Our target is a thioredoxin domain-containing protein from Parcubacteria group bacteria, or possibly one domain of it. The site spans a helix, nearby strands and their connecting loops, mixing hydrophobic and acidic side chains.

Here is the target: MTIMKIIKFTALWCADCIVMRKTWVEISETFPQLEIEEYDFDEHEDVLKNYDVKKVPLTIFLDAEGNEVLRLEGMQNKKDLMEIIEQNLK

And here is the starting binder, a nanobody: QVQLVESGGGLVQAGGSLRLSCAASGATSSLLNMTWFRQAPGKEREFVAAVITSSGSTTYLPSVKGRFTISRDNAKNTVYLQMSSLKPEDTAVYYCGGLVYDEDSGIPFQQYWGQGTQVTVSS

Here is the predicted structure of the unmutated complex.
């Protein structure tokens, strides 16, 4: 399955989320074909319920039809995250 | 907040050319990229082209590479899509996208979309 969209869940109090921001800037510049949407864990109850979000950081990959194809919980290092994205873009 | 406004759509014969524009306004200083997507009736949204604000680097959907050119006027925060050798399958609503990064926000990544502009390529 080819990913087309990333949904990220984050919070102001989430230190790991803040640490990952530089990585996400680099991803957005490397893979501009990916749509990136980010939601605040504290503000979007309906979206949180829809994706069963329990903790942040959370990264969800969707295909072109909006189906969840992969879910990454917790902090991810840049190398691993970039490899996962490259492997799933096709 | 950023607002994106597309223009330049219309009806054109196959083999023809059209230039789309997307003007960005508002808090545009933090745009990381600007993109074009398109959606034909009954089909899923499809990436067309992107330009990276910092590097000027461009990316294209393979089926439009060589026919479409994305460019950006940095002074105006405006992106253009020059479309040439148009085919009926290029018929779609074309949407401009912009990804903002605002490190002072609790949700630093914010995706914005324009209203879309219709491109119709007749045979």
């Amino acid at each position: 399955m080819t990913i087309m969209k990333i949904i990220k869940f984050t919070a102001l109090w989430c230190a790991d989320c803040i640490v990952m921001r530089k990585t996400w800037v680099e991803i957005s510049e490397t893979f501009p074909q990916l749509e990136i949407e980010e939601y605040d864990f504290d503000e979007h109850e309906d979206v949180l319920k829809n994706y069963d979000v329990k903790k942040v950081p959370l990264t969800i990959f969707l295909d072109a039809e909006g189906n969840e194809v992969l879910r990454l919980e917790g902090m991810q290092n840049k190398k691993d995250l970039m490899e996962i994205i490259e492997q799933n873009l096709k | 907040q950023v607002q994106l406004v597309e223009s330049g759509g219309g009806l054109v014969q196959a083999g023809g050319s059209l230039r789309l524009s997307c003007a960005a306004s508002g808090a545009t200083s933090s745009l990381l990229n600007m993109t074009w997507f398109r959606q034909a009736p009954g089909k899923e949204r499809e990436f067309v082209a992107a330009v990276i604000t910092s590097s000027g680097s461009t990316t294209y959907l393979p089926s439009v590479k060589g026919r479409f050119t994305i460019s950006r006027d940095n002074a105006k925060n405006t992106v253009y899509l020059q479309m040439s050798s148009l085919k009926p399958e290029d018929t779609a609503v074309y949407y401009c996208g912009g990804l903002v990064y605002d490190e002072d926000s609790g949700i630093p990544f914010q995706q914005y979309w324009g209203q879309g502009t219709q491109v119709t390529v007749s045979s």

Numbering is sequential along each chain, without an antibody scheme, and every change is in the nanobody. All the structures and binding effects you will meet are computed predictions, not laboratory measurements.

We begin with N33->R + S105->G, and this mutant is more likely to bind, by the model. In CDR1, N33 hydrogen-bonds to the backbone of the target's S28. Arginine keeps that bond, reaches the backbone of F31 and L34, and rests against P32. In CDR3, glycine gives up only a faint touch on the target's R21. Either change could be responsible, and the pair becomes our working design.

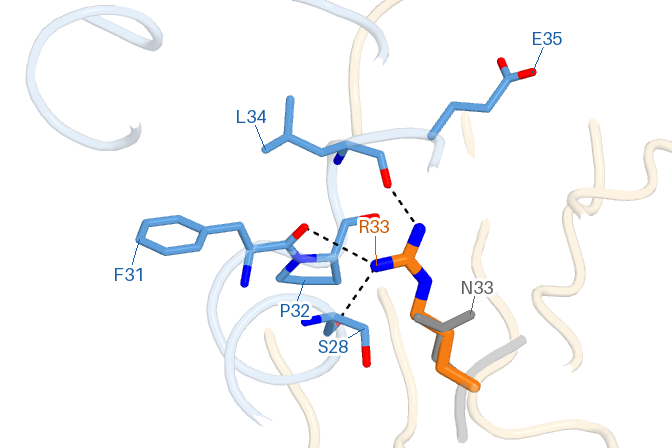
N33->R near the target's S28, F31, P32 and L34, with the old side chain gray, the new one orange and target residues blue. Here and below, any dashes link polar atoms that lie close in one sampled model; some don't hold up in repeat predictions, and the text doesn't count them.

Next comes R33->N + P108->L, which the model finds more likely to bind. The restored asparagine only grazes the target's S28 and P32. In CDR3, however, leucine extends proline's contact with the target's E38 to Y39 and D40, while the binder's S54 gains a hydrogen bond to E29. Broader packing along the strand plausibly outweighs the lost arginine bonds. This is now the working design.

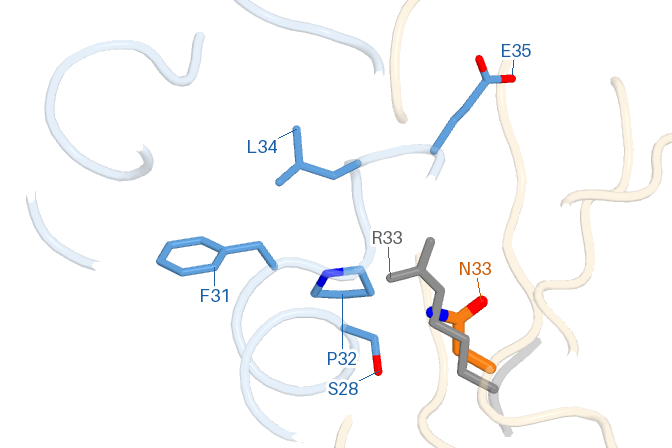
R33->N beside the target's S28, F31, P32 and L34.

With L99->M + L108->N, binding becomes less likely, by the model. Methionine in CDR3 keeps the target's I36 and adds E35, but the smaller, polar asparagine holds only E38, losing Y39 and D40. That lost packing may be the cost. We keep both leucines.

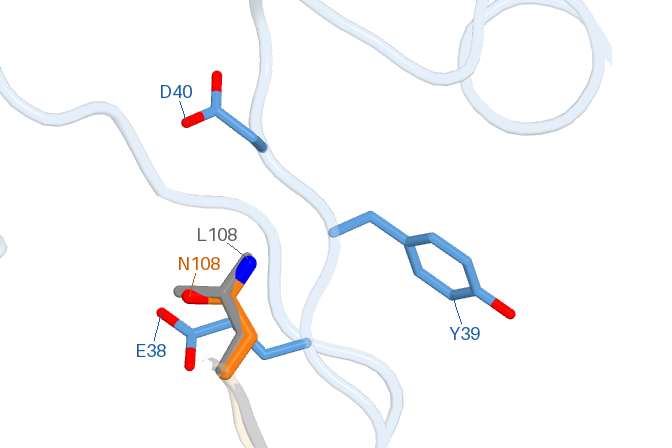
L108->N beside the target's E38, Y39 and D40.

The mutant Y101->E + F109->Y is far less likely to bind, by the model, and cannot be placed with confidence. In the working design, Y101 lies against the target's V25, while F109 covers W24, V25, I36 and E38 and pairs its backbone with that of E38. A carboxylate seems a poor substitute for a ring beside valine, though we cannot separate the two changes.

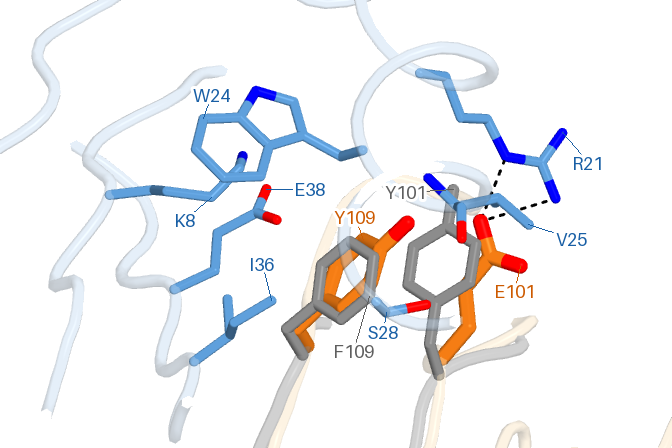
F109->Y and Y101->E near the target's W24, V25, I36 and E38.

For L108->M + F109->L, the model makes binding far less likely. Methionine loses the target's Y39. Leucine at 109 retains I36 and a backbone hydrogen bond to E38, but no longer covers W24 or V25. Hydrophobicity alone seems insufficient here; it may take a broad ring to span helix and strand.

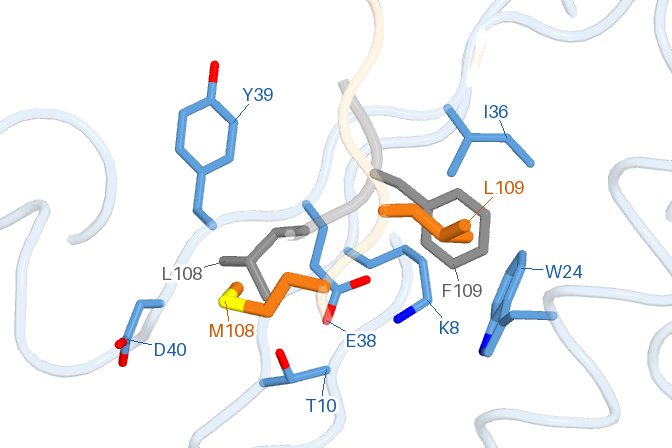
F109->L and L108->M near the target's W24, I36, E38, Y39 and D40.

Now take N33->H + I52->V, about as likely to bind as the working design, by the model. Histidine hydrogen-bonds to the backbone of the target's S28 and meets P32, while the shorter valine in CDR2 keeps E29 but lets go of P32. Gain and loss may cancel, and we carry neither forward.

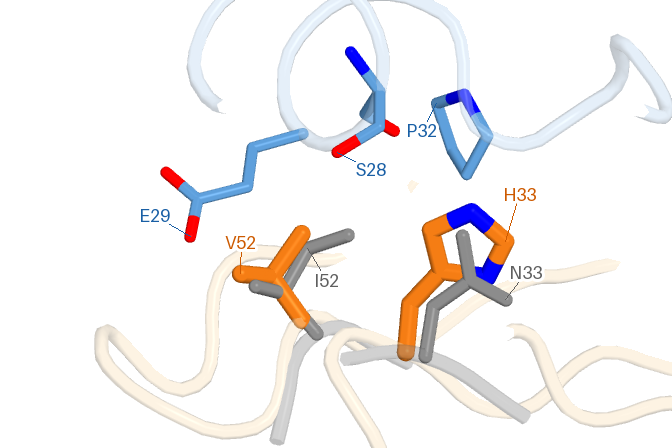
N33->H and I52->V beside the target's S28, E29 and P32.

Two tyrosines, T59->Y + L108->Y, leave the nanobody less likely to bind, by the model. In CDR2, Y59 turns a faint touch on the target's P32 into packing and bonds to the backbone of E29. Y108 hydrogen-bonds to D40 but loses Y39. Perhaps new hydrogen bonds cannot replace leucine's fit.

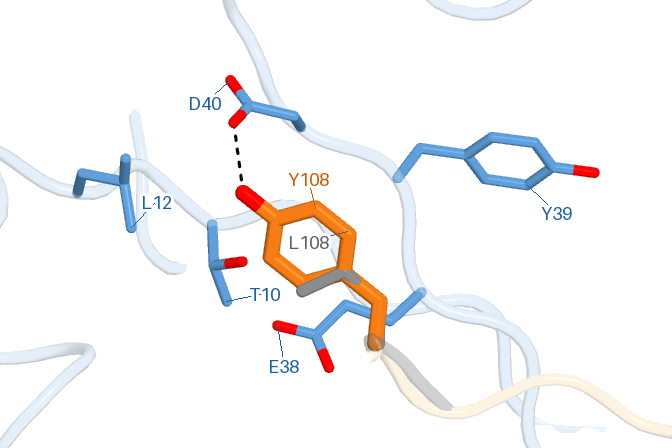
L108->Y beside the target's E38, Y39 and D40.

The model rates N33->M + T35->I + L99->Y far less likely to bind. The binder's N33 and T35 had only skimmed the target around P32, and L99 had rested on I36. Three larger side chains may crowd this area, but without a trustworthy pose we cannot tell.

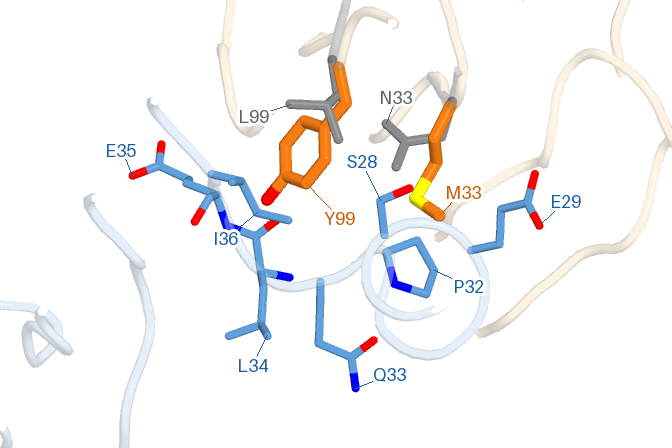
N33->M and L99->Y laid onto the earlier design's pose, near the target's S28, P32 and I36.

A50->M + Y101->D + F109->Y is also far less likely to bind, by the model, with no reliable placement. The small A50 of CDR2 had sat against the target's P32, where methionine may not fit. And again an acid replaces the ring beside V25, a possible cost shared with the earlier glutamate mutant.

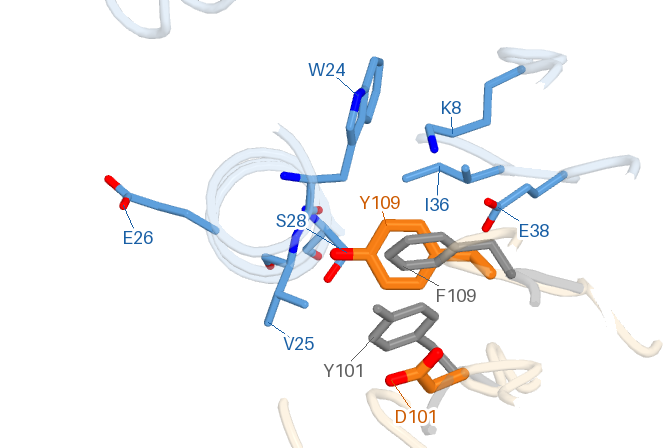
F109->Y and Y101->D laid onto the earlier design's pose, near the target's W24, V25 and I36.

With T35->S + G105->Y + G106->Y, the nanobody is more likely to bind, by the model. Neither CDR3 glycine had a steady contact. Now Y106 lies against the target's L12 and hydrogen-bonds to D40, suiting both a hydrophobic and an acidic neighbor. S35 and Y105 make no lasting contact, so Y106 is the likeliest contributor, though it is not tested alone. All three enter the working design.

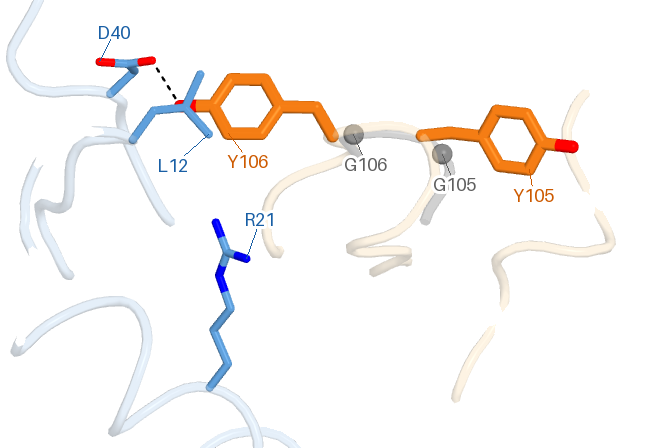
G106->Y and G105->Y near the target's L12, R21 and D40.

From there, S35->T + Y106->E + L108->R makes binding less likely, by the model. Threonine just brushes the target's P32. Glutamate loses both L12 and D40, whose negative charge it shares. Arginine forms a salt bridge with D40 but gives up Y39, and the new charge pairing apparently cannot cover these losses.

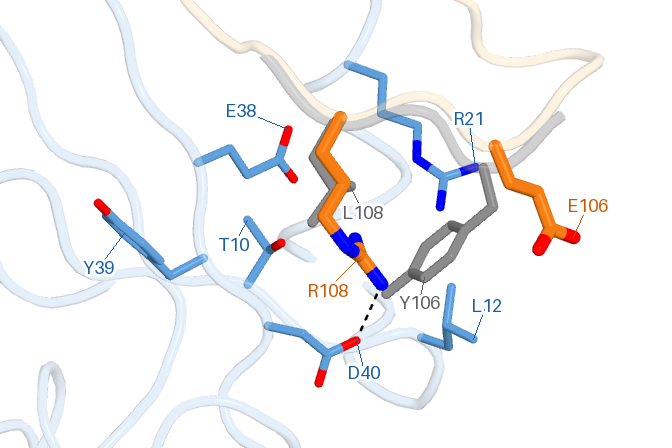
L108->R and Y106->E near the target's L12, E38, Y39 and D40.

By the model, T59->V + F109->Y leaves the likelihood of binding about the same. Valine meets the target's P32 as threonine does. Tyrosine preserves the backbone pairing with E38 and much of the ring's packing, adding hydrogen bonds to the backbone of W24 and V25. So tyrosine can be accommodated, which points suspicion at its companions in earlier mutants. The working design stays.

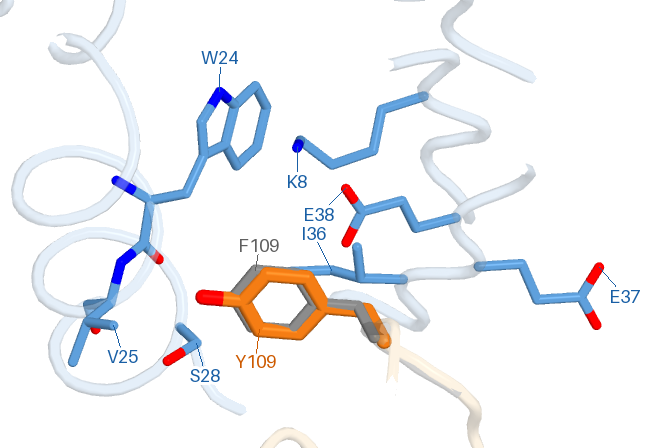
F109->Y among the target's W24, V25, I36, E37 and E38.

Pair the changes as L99->V + F109->Y, and the mutant is far less likely to bind, by the model. No dependable pose emerges. Having just seen Y109 tolerated, we suspect the valine. Yet L99 only grazes the target's S28 and I36 in the working design, so contacts do not explain this; perhaps it supports the shape of CDR3.

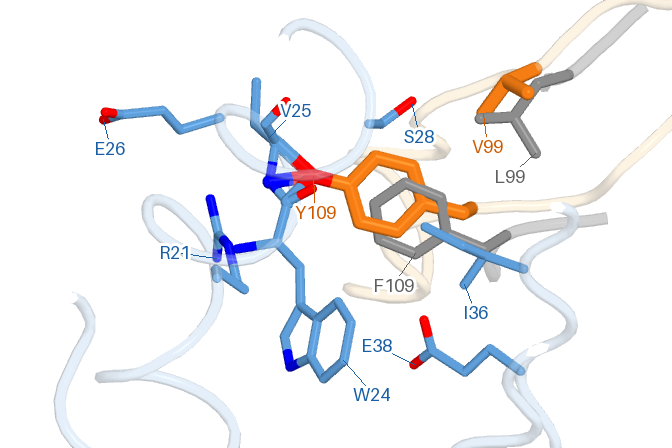
F109->Y and L99->V near the target's W24, V25, S28 and I36.

For L32->F + A50->M + L108->R, binding is far less likely, by the model, and the placement is uncertain. L32 in CDR1 had lightly touched the target's S28, A50 had met P32, and L108 had lain along the strand. All three grow, and crowding is possible, but no single change can be blamed.

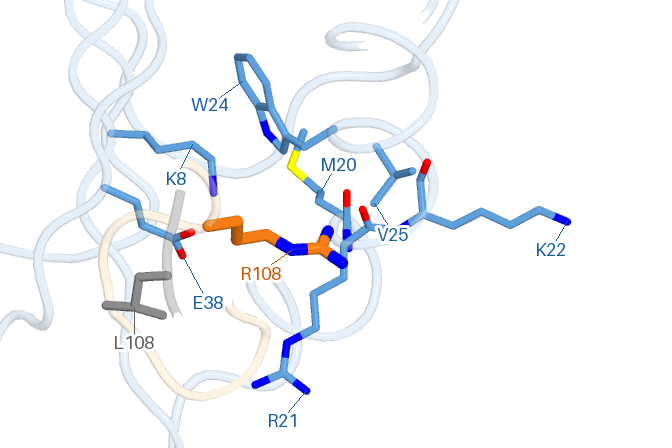
L108->R laid onto the earlier design's pose, near the target's R21, W24 and E38.

The model finds T59->K + L99->G + F109->R far less likely to bind and offers no convincing pose. Charges replace the threonine on the target's P32 and the ring on W24, V25 and I36, while position 99 loses its side chain. Despite the acids nearby, positive charge seems no substitute for this packing.

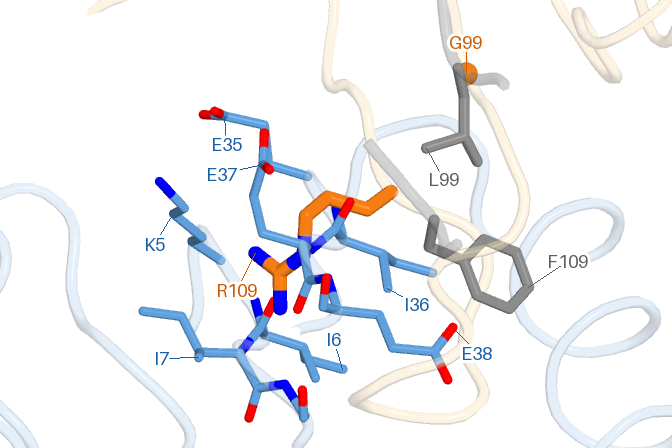
F109->R and L99->G laid onto the earlier design's pose, near the target's E35, I36 and E38.

S54->R + L99->Y is far less likely to bind, by the model. In CDR2, serine's hydrogen bond to the target's E29 becomes a salt bridge, and tyrosine packs against I36 and bonds to the backbone of L34 and I36. These attractive contacts do not explain the drop, although it fits the pattern of mutants that replace L99.

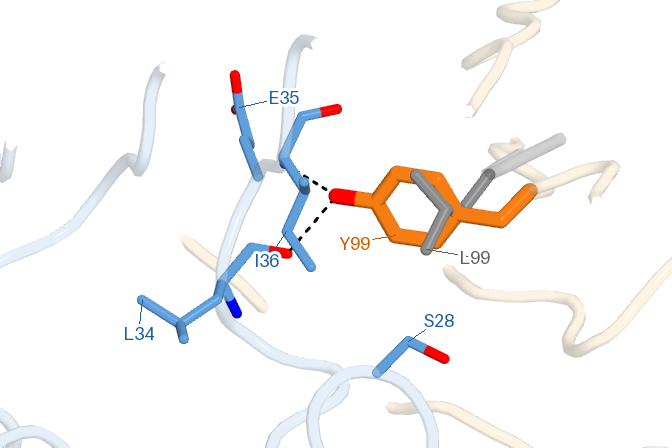
L99->Y beside the target's S28, L34, E35 and I36.

With I52->M + F109->Y, the model makes binding less likely. Methionine keeps the target's E29 and adds P32, and Y109 makes the same contacts as when it was tolerated. The flexible methionine may be the liability, but the contacts leave that open.

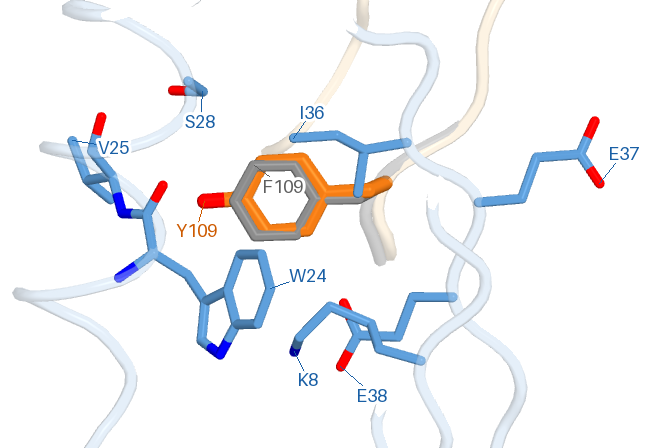
F109->Y near the target's W24, V25, I36 and E38.

The best design is therefore our working design, carrying T35->S + S105->Y + G106->Y + P108->L relative to the start. By the model, it is far more likely to bind than the starting nanobody, and its interface is confidently predicted.

Here is its sequence: QVQLVESGGGLVQAGGSLRLSCAASGATSSLLNMSWFRQAPGKEREFVAAVITSSGSTTYLPSVKGRFTISRDNAKNTVYLQMSSLKPEDTAVYYCGGLVYDEDYYILFQQYWGQGTQVTVSS

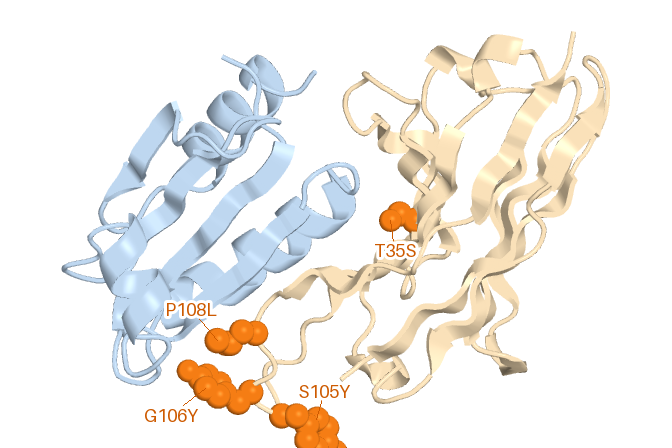
The final complex, with the target pale blue, the binder pale orange and the side chains that differ from the start as orange spheres.

So what does this target want? The predictions favor an interface carried by CDR3: an aromatic ring at 109 over the target's W24, V25 and I36, with its backbone paired to E38; leucine at 108 along E38, Y39 and D40; tyrosine at 106 reaching L12 and D40; and tyrosine at 101 against V25. They also favor keeping leucine at 99, despite its sparse contacts. Around these, the binder's small A50, with F47 and T59, meets the target's P32, while I52 and S54 engage E29 and the framework's R45 pairs with E35.

Since the changes come in combinations, the cautions are inferences. The predictions argue against acids at 101 or 106, losing the ring at 109, methionine at 50, and replacing either L99 or L108, even when the replacement brings an extra hydrogen bond or salt bridge.